Target, a DUF234 domain-containing protein from an unclassified Syntrophus: MWIAETFDQFVAAAYEEVCREKCFSLMKEGRMAFTAIGRWWDRNEEADIVALDEEGGTAWFGECKWSRNKVGIDVYEDLVRKAGLVTWRAGVRRDRFILFSRSGFTEAMTARALQDGVLLK

Starting binder, a nanobody (VHH), numbered sequentially along its chain: QVQLQESGGGLVQAGGSLRLSCAGSGRISDFAVVAWFRQAPGKEREFVSSIFFEEDIQVYRDSVKGRFTIARDNAANAVYLQMNSLKPEDTAVYYCAAIGAEDDSKYWGQGTQVTVSS

Here is the predicted structure of the unmutated complex.
Amino acid sequence: MWIAETFDQFVAAAYEEVCREKCFSLMKEGRMAFTAIGRWWDRNEEADIVALDEEGGTAWFGECKWSRNKVGIDVYEDLVRKAGLVTWRAGVRRDRFILFSRSGFTEAMTARALQDGVLLK
Amino acid sequence: QVQLQESGGGLVQAGGSLRLSCAGSGRISDFAVVAWFRQAPGKEREFVSSIFFEEDIQVYRDSVKGRFTIARDNAANAVYLQMNSLKPEDTAVYYCAAIGAEDDSKYWGQGTQVTVSS
């Protein structure tokens, strides 16, 4: 009686750990810097990745999408909204964004990422 | 049709080792992820480990990190779960599961019993 939706939930949670491992790889490559990384939540809001560069004053915000659908601008814009709820050095920090997708990104999101400097993985 | 079959379970003393194998009638390279789950009597099925094939990254439940290793062997067309330093708490039926890379199809094995005596 174990259902397929439960399997998907476990895999999606495991994928978040995959994405965090990729963040460490990006740091080794010099493309990200951070001193702390974890999941963030507040009331009814959640972000899969918040990585803080305490020395450089940058916060990274990320979403990890385990889905057949390509990730579009709506996911990015929702993440930007959530970043505005994070209080760590609000108003004086720099915000950076990263999106991870099983199935890739829409053309619109790819173009927006080039414009805004969003990392797509 | 693709079917998964586990093997390698059995009875072992605490501190011992077992290697579970997950093989299928199709090629394992056609999967996006292969995972191991376990279910002890009277408990819910719980995640143990997974390997994400494209990323080549392994994920583990905290209680098994450092003791269990998941790996694939394309030549043998199998995924293995090497279980070391086994504890009585590891006693369960272990299930292999997979998600197809192209079609999101889900596959389950029938399970293999692992029993760790104190």
């Amino acid at each position: 009686m174990w259902i397929a939706e439960t399997f998907d939930q476990f895999v999606a949670a495991a994928y978040e750990e995959v994405c965090r491992e990729k963040c460490f790889s990006l740091m080794k490559e010099g493309r990200m810097a951070f001193t702390a990384i974890g999941r963030w939540w507040d009331r009814n809001e959640e972000a899969d990745i918040v990585a803080l560069d305490e020395e450089g004053g940058t916060a990274w915000f990320g979403e990890c999408k385990w889905s057949r659908n390509k990730v579009g601008i709506d996911v990015y814009e929702d993440l930007v909204r959530k970043a505005g709820l994070v209080t760590w050095r609000a108003g004086v920090r720099r915000d950076r964004f990263i999106l991870f997708s099983r199935s890739g990104f829409t053309e619109a999101m790819t173009a927006r990422a080039l414009q805004d400097g969003v990392l797509l993985k | 049709q693709v079917q998964l079959q586990e093997s390698g379970g059995g009875l072992v003393q605490a501190g011992g080792s077992l290697r579970l194998s997950c093989a299928g009638s199709g090629r394992i390279s056609d999967f996006a992820v292969v995972a191991w789950f376990r279910q002890a009597p009277g408990k819910e099925r719980e995640f143990v480990s997974s390997i994400f094939f494209e990323e080549d990254i392994q994920v583990y439940r905290d209680s098994v990190k450092g003791r269990f290793t998941i790996a694939r062997d394309n030549a043998a067309n199998a995924v293995y779960l090497q279980m070391n330093s086994l504890k009585p708490e590891d006693t369960a039926v272990y299930y292999c599961a997979a998600i197809g890379a192209e079609d999101d199809s889900k596959y389950w094995g029938q399970g293999t019993q692992v029993t760790v005596s104190s």

The target site combines a helical surface, including Phe7, Asp8, Phe10, Val11, Ala14, Tyr15, Glu17 and Val18, with loop residues such as Trp2, Trp66, Ser67, Arg68 and Arg102. All structures and outcomes here are computed, not measured in a laboratory. Each variant is made from and compared with the template, the best design so far.

Is the F52I variant predicted to bind better than the template?

Prediction: No, far worse. The binder's Phe52, in CDR2, rests against target Val11, Ala14, Tyr15, Val18 and Trp66. With isoleucine, no reliable binding arrangement emerges, suggesting that a smaller, branched side chain cannot replace the ring.

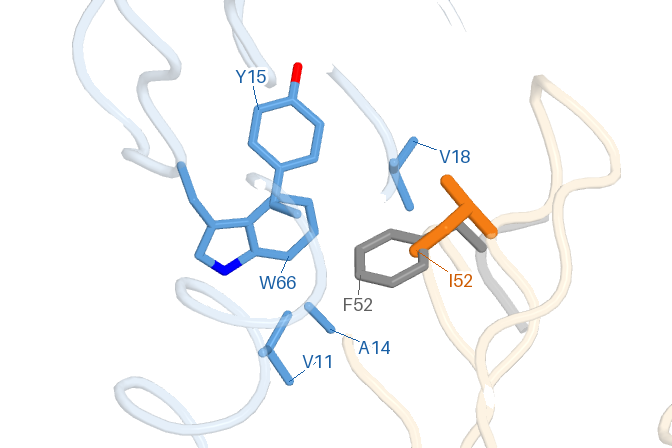
F52I beside target Val11, Ala14, Tyr15, Val18 and Trp66, with the old side chain gray, the new one orange and target residues blue. The close-ups each come from a single predicted structure, whose polar contacts are dashed; a bond that most other predictions lack is treated as absent in the text.

How does modelled binding shift, if at all, with I57Y?

Prediction: It hardly shifts. In CDR2, tyrosine keeps isoleucine's contacts with target Val18 and Glu21 and adds Glu17, while binder Glu55 loses target Lys22. The extra bulk brings no clear benefit.

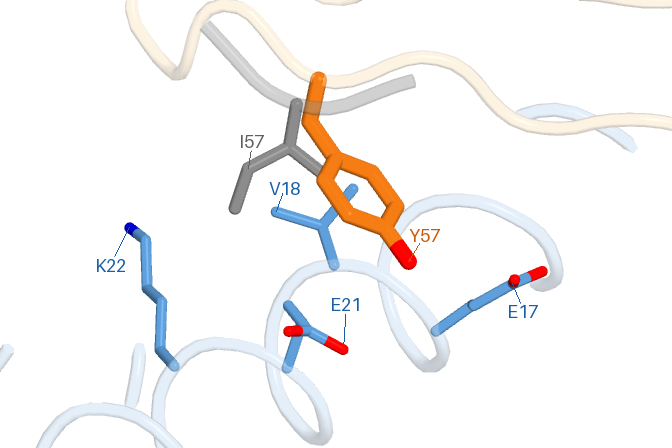
I57Y with target Glu17, Val18, Glu21 and Lys22.

In which direction does V59E/K106S push predicted binding?

Prediction: Downward. In the template, CDR2's Val59 touches target Ala14 and Glu17, while CDR3's Lys106 lies against target Phe7 and forms a salt bridge with Asp8. The variant has no dependable modelled placement. Repulsion from Glu17 or loss of the lysine's contacts could be responsible, but the substitutions cannot be separated.

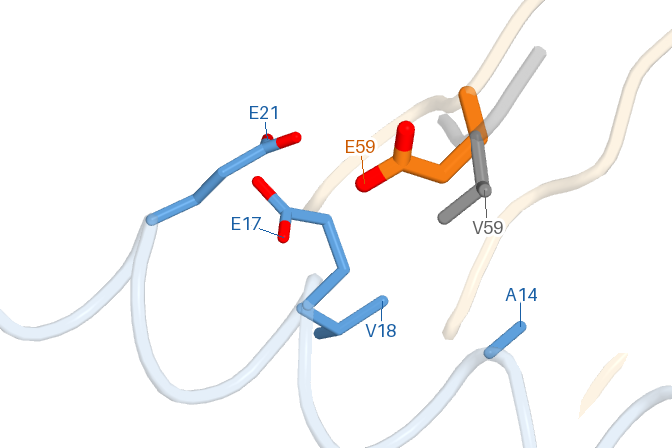
V59E with target Ala14, Glu17, Val18 and Glu21.

Is D104W neutral for predicted binding?

Prediction: No, it is beneficial. CDR3's Asp104 touches target Arg68 and pairs with Arg102. Tryptophan instead lies against Trp66, Ser67, Arg68 and Arg102. Its broad ring, well suited to aromatic and arginine neighbours, apparently outweighs losing both the salt bridge and the backbone hydrogen bond from binder Gly100 to Arg102. This variant becomes the template.

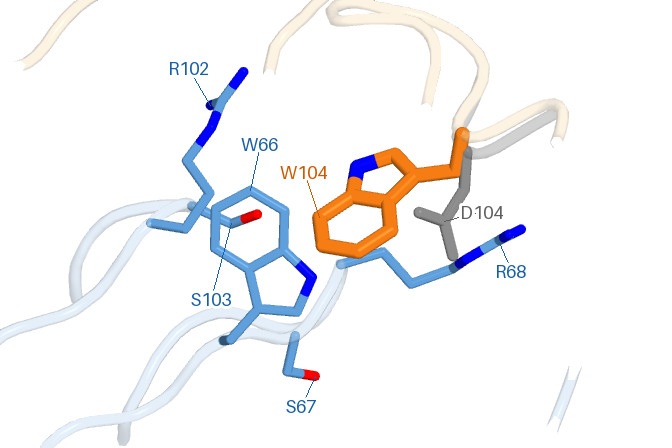
D104W with target Trp66, Ser67, Arg68, Arg102 and Ser103.

With Trp104 in place, is F52I expected to enhance or reduce affinity?

Prediction: It is expected to reduce it greatly. Of the target residues that Phe52 touches, isoleucine retains only Val18. The tryptophan evidently cannot compensate for that lost packing.

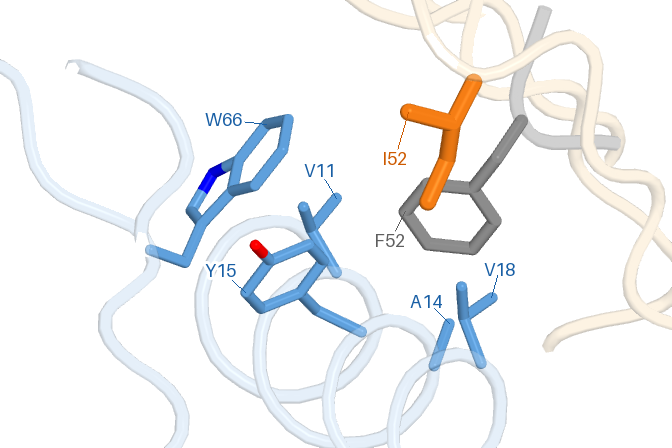
F52I with target Val11, Ala14, Tyr15, Val18 and Trp66.

If the binder carried F52S/A97F, would predicted binding strengthen?

Prediction: No, it would weaken sharply. Small, polar serine replaces the CDR2 ring, while a bulky ring replaces CDR3's Ala97 against target Phe7. The binder's position becomes uncertain. Losing Phe52 could suffice, judging by F52I, but crowding at position 97 may contribute.

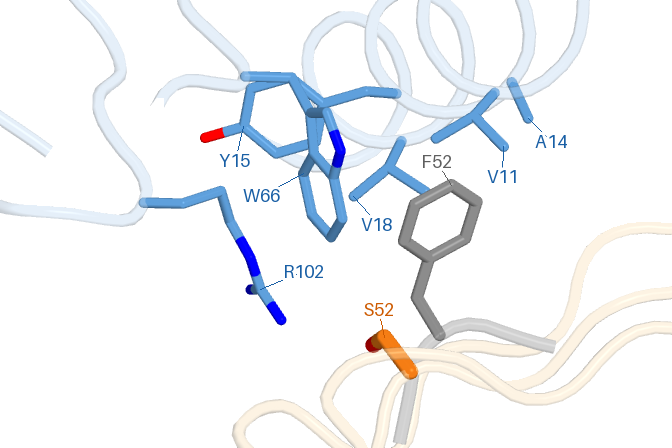
F52S with target Val11, Ala14, Tyr15, Val18, Trp66 and Arg102.

Is the W104F variant a better binder in the model?

Prediction: No, a poorer one. Phenylalanine touches the same target loop residues as tryptophan, and contacts even appear between binder Ala32 and target Trp66, and binder Lys106 and target Ala4. The contacts do not explain the decline, though tryptophan's larger surface may cover the loops better.

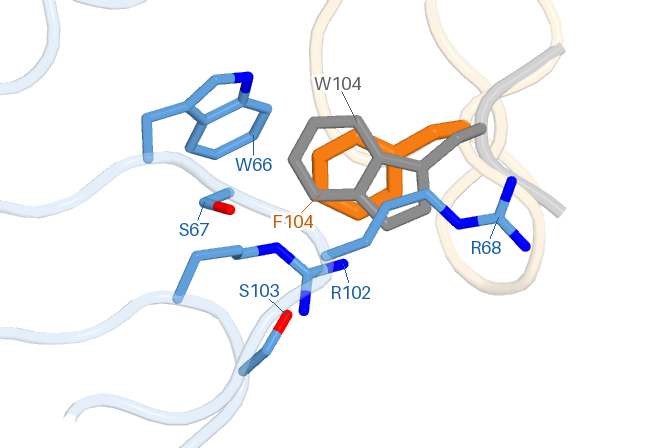
W104F with target Trp66, Ser67, Arg68, Arg102 and Ser103.

How does computed binding shift with A98Y?

Prediction: It shifts downward. This CDR3 position only grazes target Phe7 with either side chain, and binder Ala32 gains contact with target Trp66. Nothing in those contacts accounts for the drop; the bulky ring might disturb the binder's own loop.

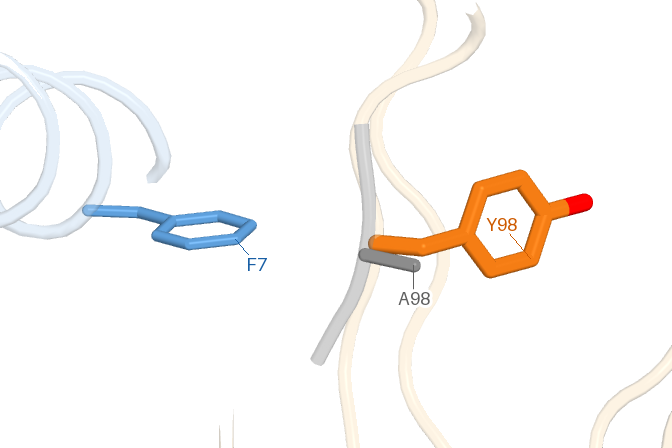
A98Y with target Phe7.

Which way does I57A/A101R move predicted binding?

Prediction: Upward. Alanine at CDR2 position 57 keeps target Val18 but gives up Glu21. Arginine at CDR3 position 101, like the alanine before it, merely brushes target Arg102. The contacts offer no clear explanation, and neither substitution can take the credit alone. Both enter the template.

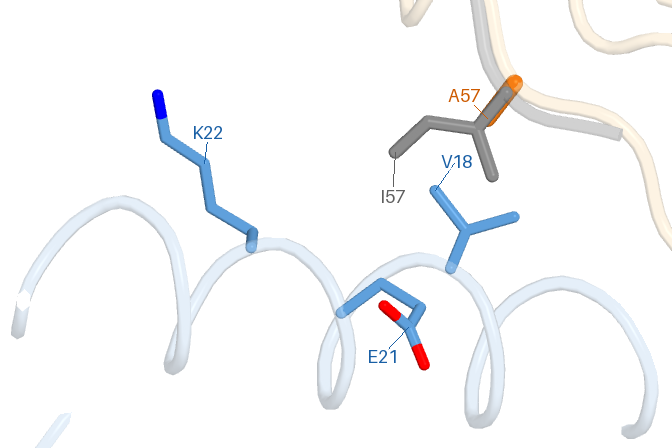
I57A with target Val18, Glu21 and Lys22.

Is A32Q a neutral change for modelled binding?

Prediction: No, it is beneficial. CDR1's Ala32 touches only target Trp66. Glutamine keeps that contact and reaches Arg102, packing against it and forming a hydrogen bond, while binder Trp108 gains contact with target Trp2. The longer side chain, with an amide that can accept hydrogen bonds from arginine, probably explains the gain. Gln32 joins the template.

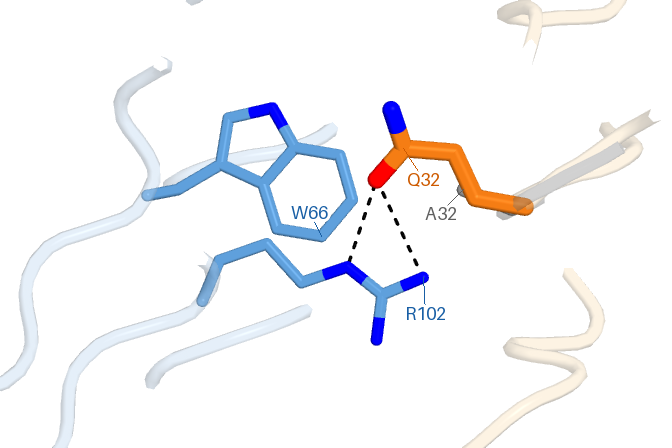
A32Q with target Trp66 and Arg102.

Is F52G expected to enhance or reduce affinity?

Prediction: A large reduction is expected. Glycine makes no lasting contact with the patch that Phe52 covers, and the binder shifts. Binder Gln32 stops packing against target Arg102, binder Glu55 leaves target Val18, and framework Lys65 loses its salt bridge to target Glu17. The ring seems to position the wider interface.

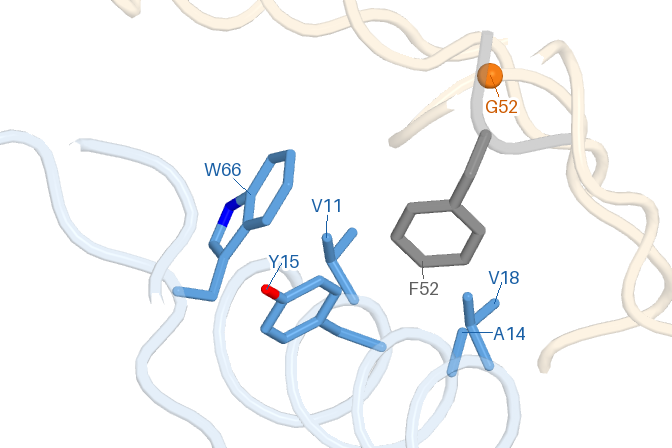
F52G with target Val11, Ala14, Tyr15, Val18 and Trp66.

Would F52W make predicted binding stronger?

Prediction: No, it would weaken instead. Tryptophan touches the same target residues as phenylalanine, but binder Gln32 and Val33 stop packing against target Trp66, although Gln32 gains a hydrogen bond to it. The larger ring may crowd these CDR1 neighbours away.

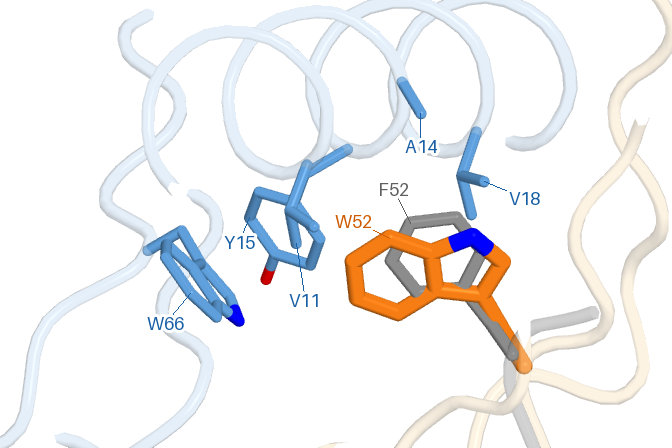
F52W with target Val11, Ala14, Tyr15, Val18 and Trp66.

Is the K106E variant expected to bind better than the template?

Prediction: No, they are about on par. Glutamate keeps target Phe7 but loses Ala4 and the Asp8 salt bridge. Binder Ala35 gains Phe7, while framework Phe37, Arg45 and Trp108 lose target Trp2. Tolerance of a charge reversal suggests that the salt bridge contributes little here.

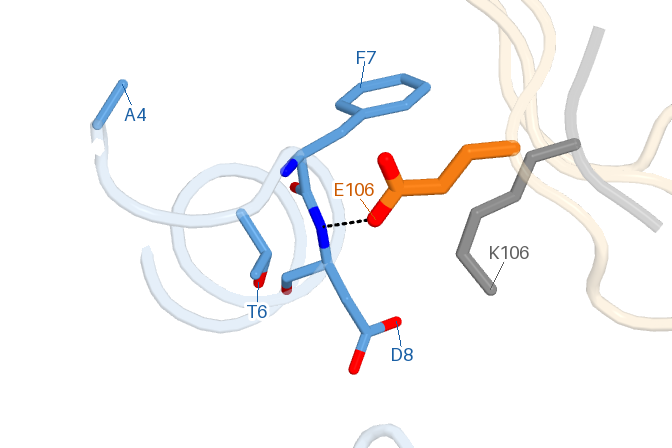
K106E with target Ala4, Thr6, Phe7 and Asp8.

How does predicted binding shift, if at all, with I99D?

Prediction: It barely moves. CDR3's Ile99 rests on target Phe7 and Val11; aspartate keeps only Phe7 and sits near the like-charged Asp8. Binder Gln32 also stops packing against target Arg102, and binder Phe37 and Trp108 lose target Trp2. New contacts, from binder Val33 to target Phe7 and Trp108 to target Ile3, may compensate.

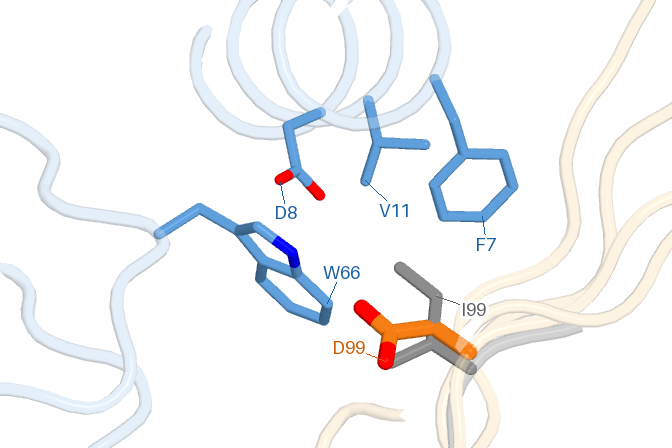
I99D with target Phe7, Asp8, Val11 and Trp66.

In which direction does V59G/D103S push modelled binding?

Prediction: Downward. Glycine loses Val59's contact with target Ala14, whereas serine at CDR3 position 103 preserves the backbone hydrogen bond to target Arg68. Binder Phe37 and Arg45 leave target Trp2, and the salt bridge from binder Lys65 to target Glu17 breaks. Losing valine is a plausible cause, but it is not tested alone.

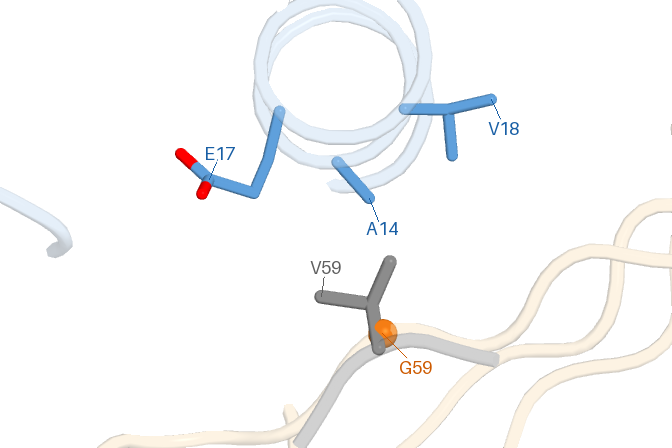
V59G with target Ala14, Glu17 and Val18.

Is V33L neutral as far as predicted binding goes?

Prediction: Yes, essentially neutral. In CDR1, leucine keeps valine's contact with target Trp66 and also reaches Val11. The site seems to accept the longer hydrophobic side chain without rewarding it.

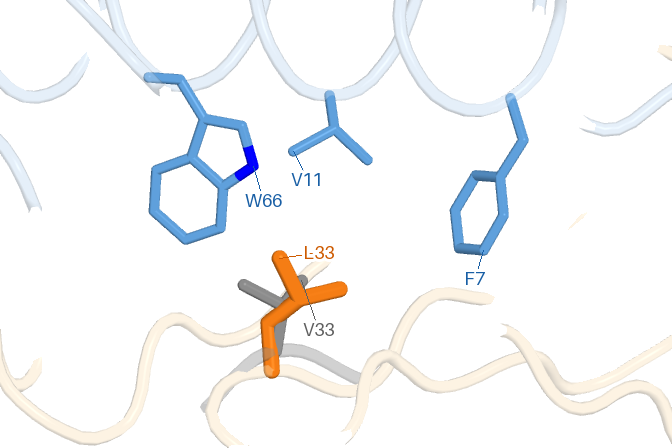
V33L with target Phe7, Val11 and Trp66.

The best design carries A32Q/I57A/A101R/D104W. It has a confidently modelled interface and is predicted to bind far better than the starting nanobody.

Final sequence: QVQLQESGGGLVQAGGSLRLSCAGSGRISDFQVVAWFRQAPGKEREFVSSIFFEEDAQVYRDSVKGRFTIARDNAANAVYLQMNSLKPEDTAVYYCAAIGREDWSKYWGQGTQVTVSS

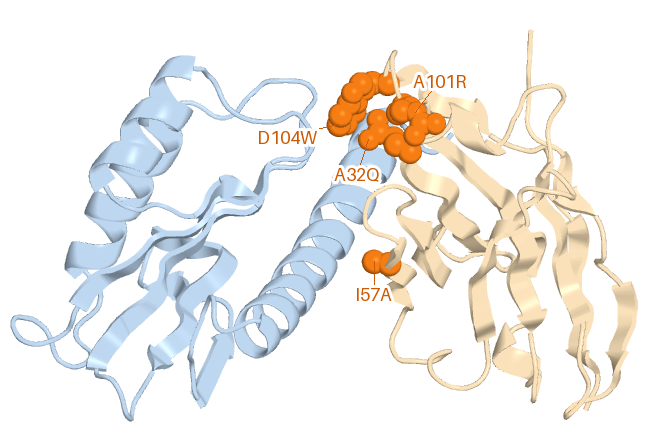
The final complex, with the target pale blue, the binder pale orange and side chains that differ from the start as orange spheres.

Against this target, the predictions favor phenylalanine at binder position 52, covering the hydrophobic patch between the helical surface and target Trp66. At the target's loops, they favor tryptophan at 104 over aspartate or phenylalanine, and glutamine at 32 to hydrogen-bond with Arg102. Framework Phe37, Phe47 and Trp108, never varied, together cover target Trp2, Phe7 and Phe10.

Ala57 and Arg101 are favored as a pair. Keeping Val59 against target Ala14 looks prudent, although that evidence comes only from paired substitutions. Positions 33, 99 and 106 tolerate the single substitutions tried. The predictions argue against tyrosine at 98 and against either enlarging or, above all, shrinking the side chain at 52.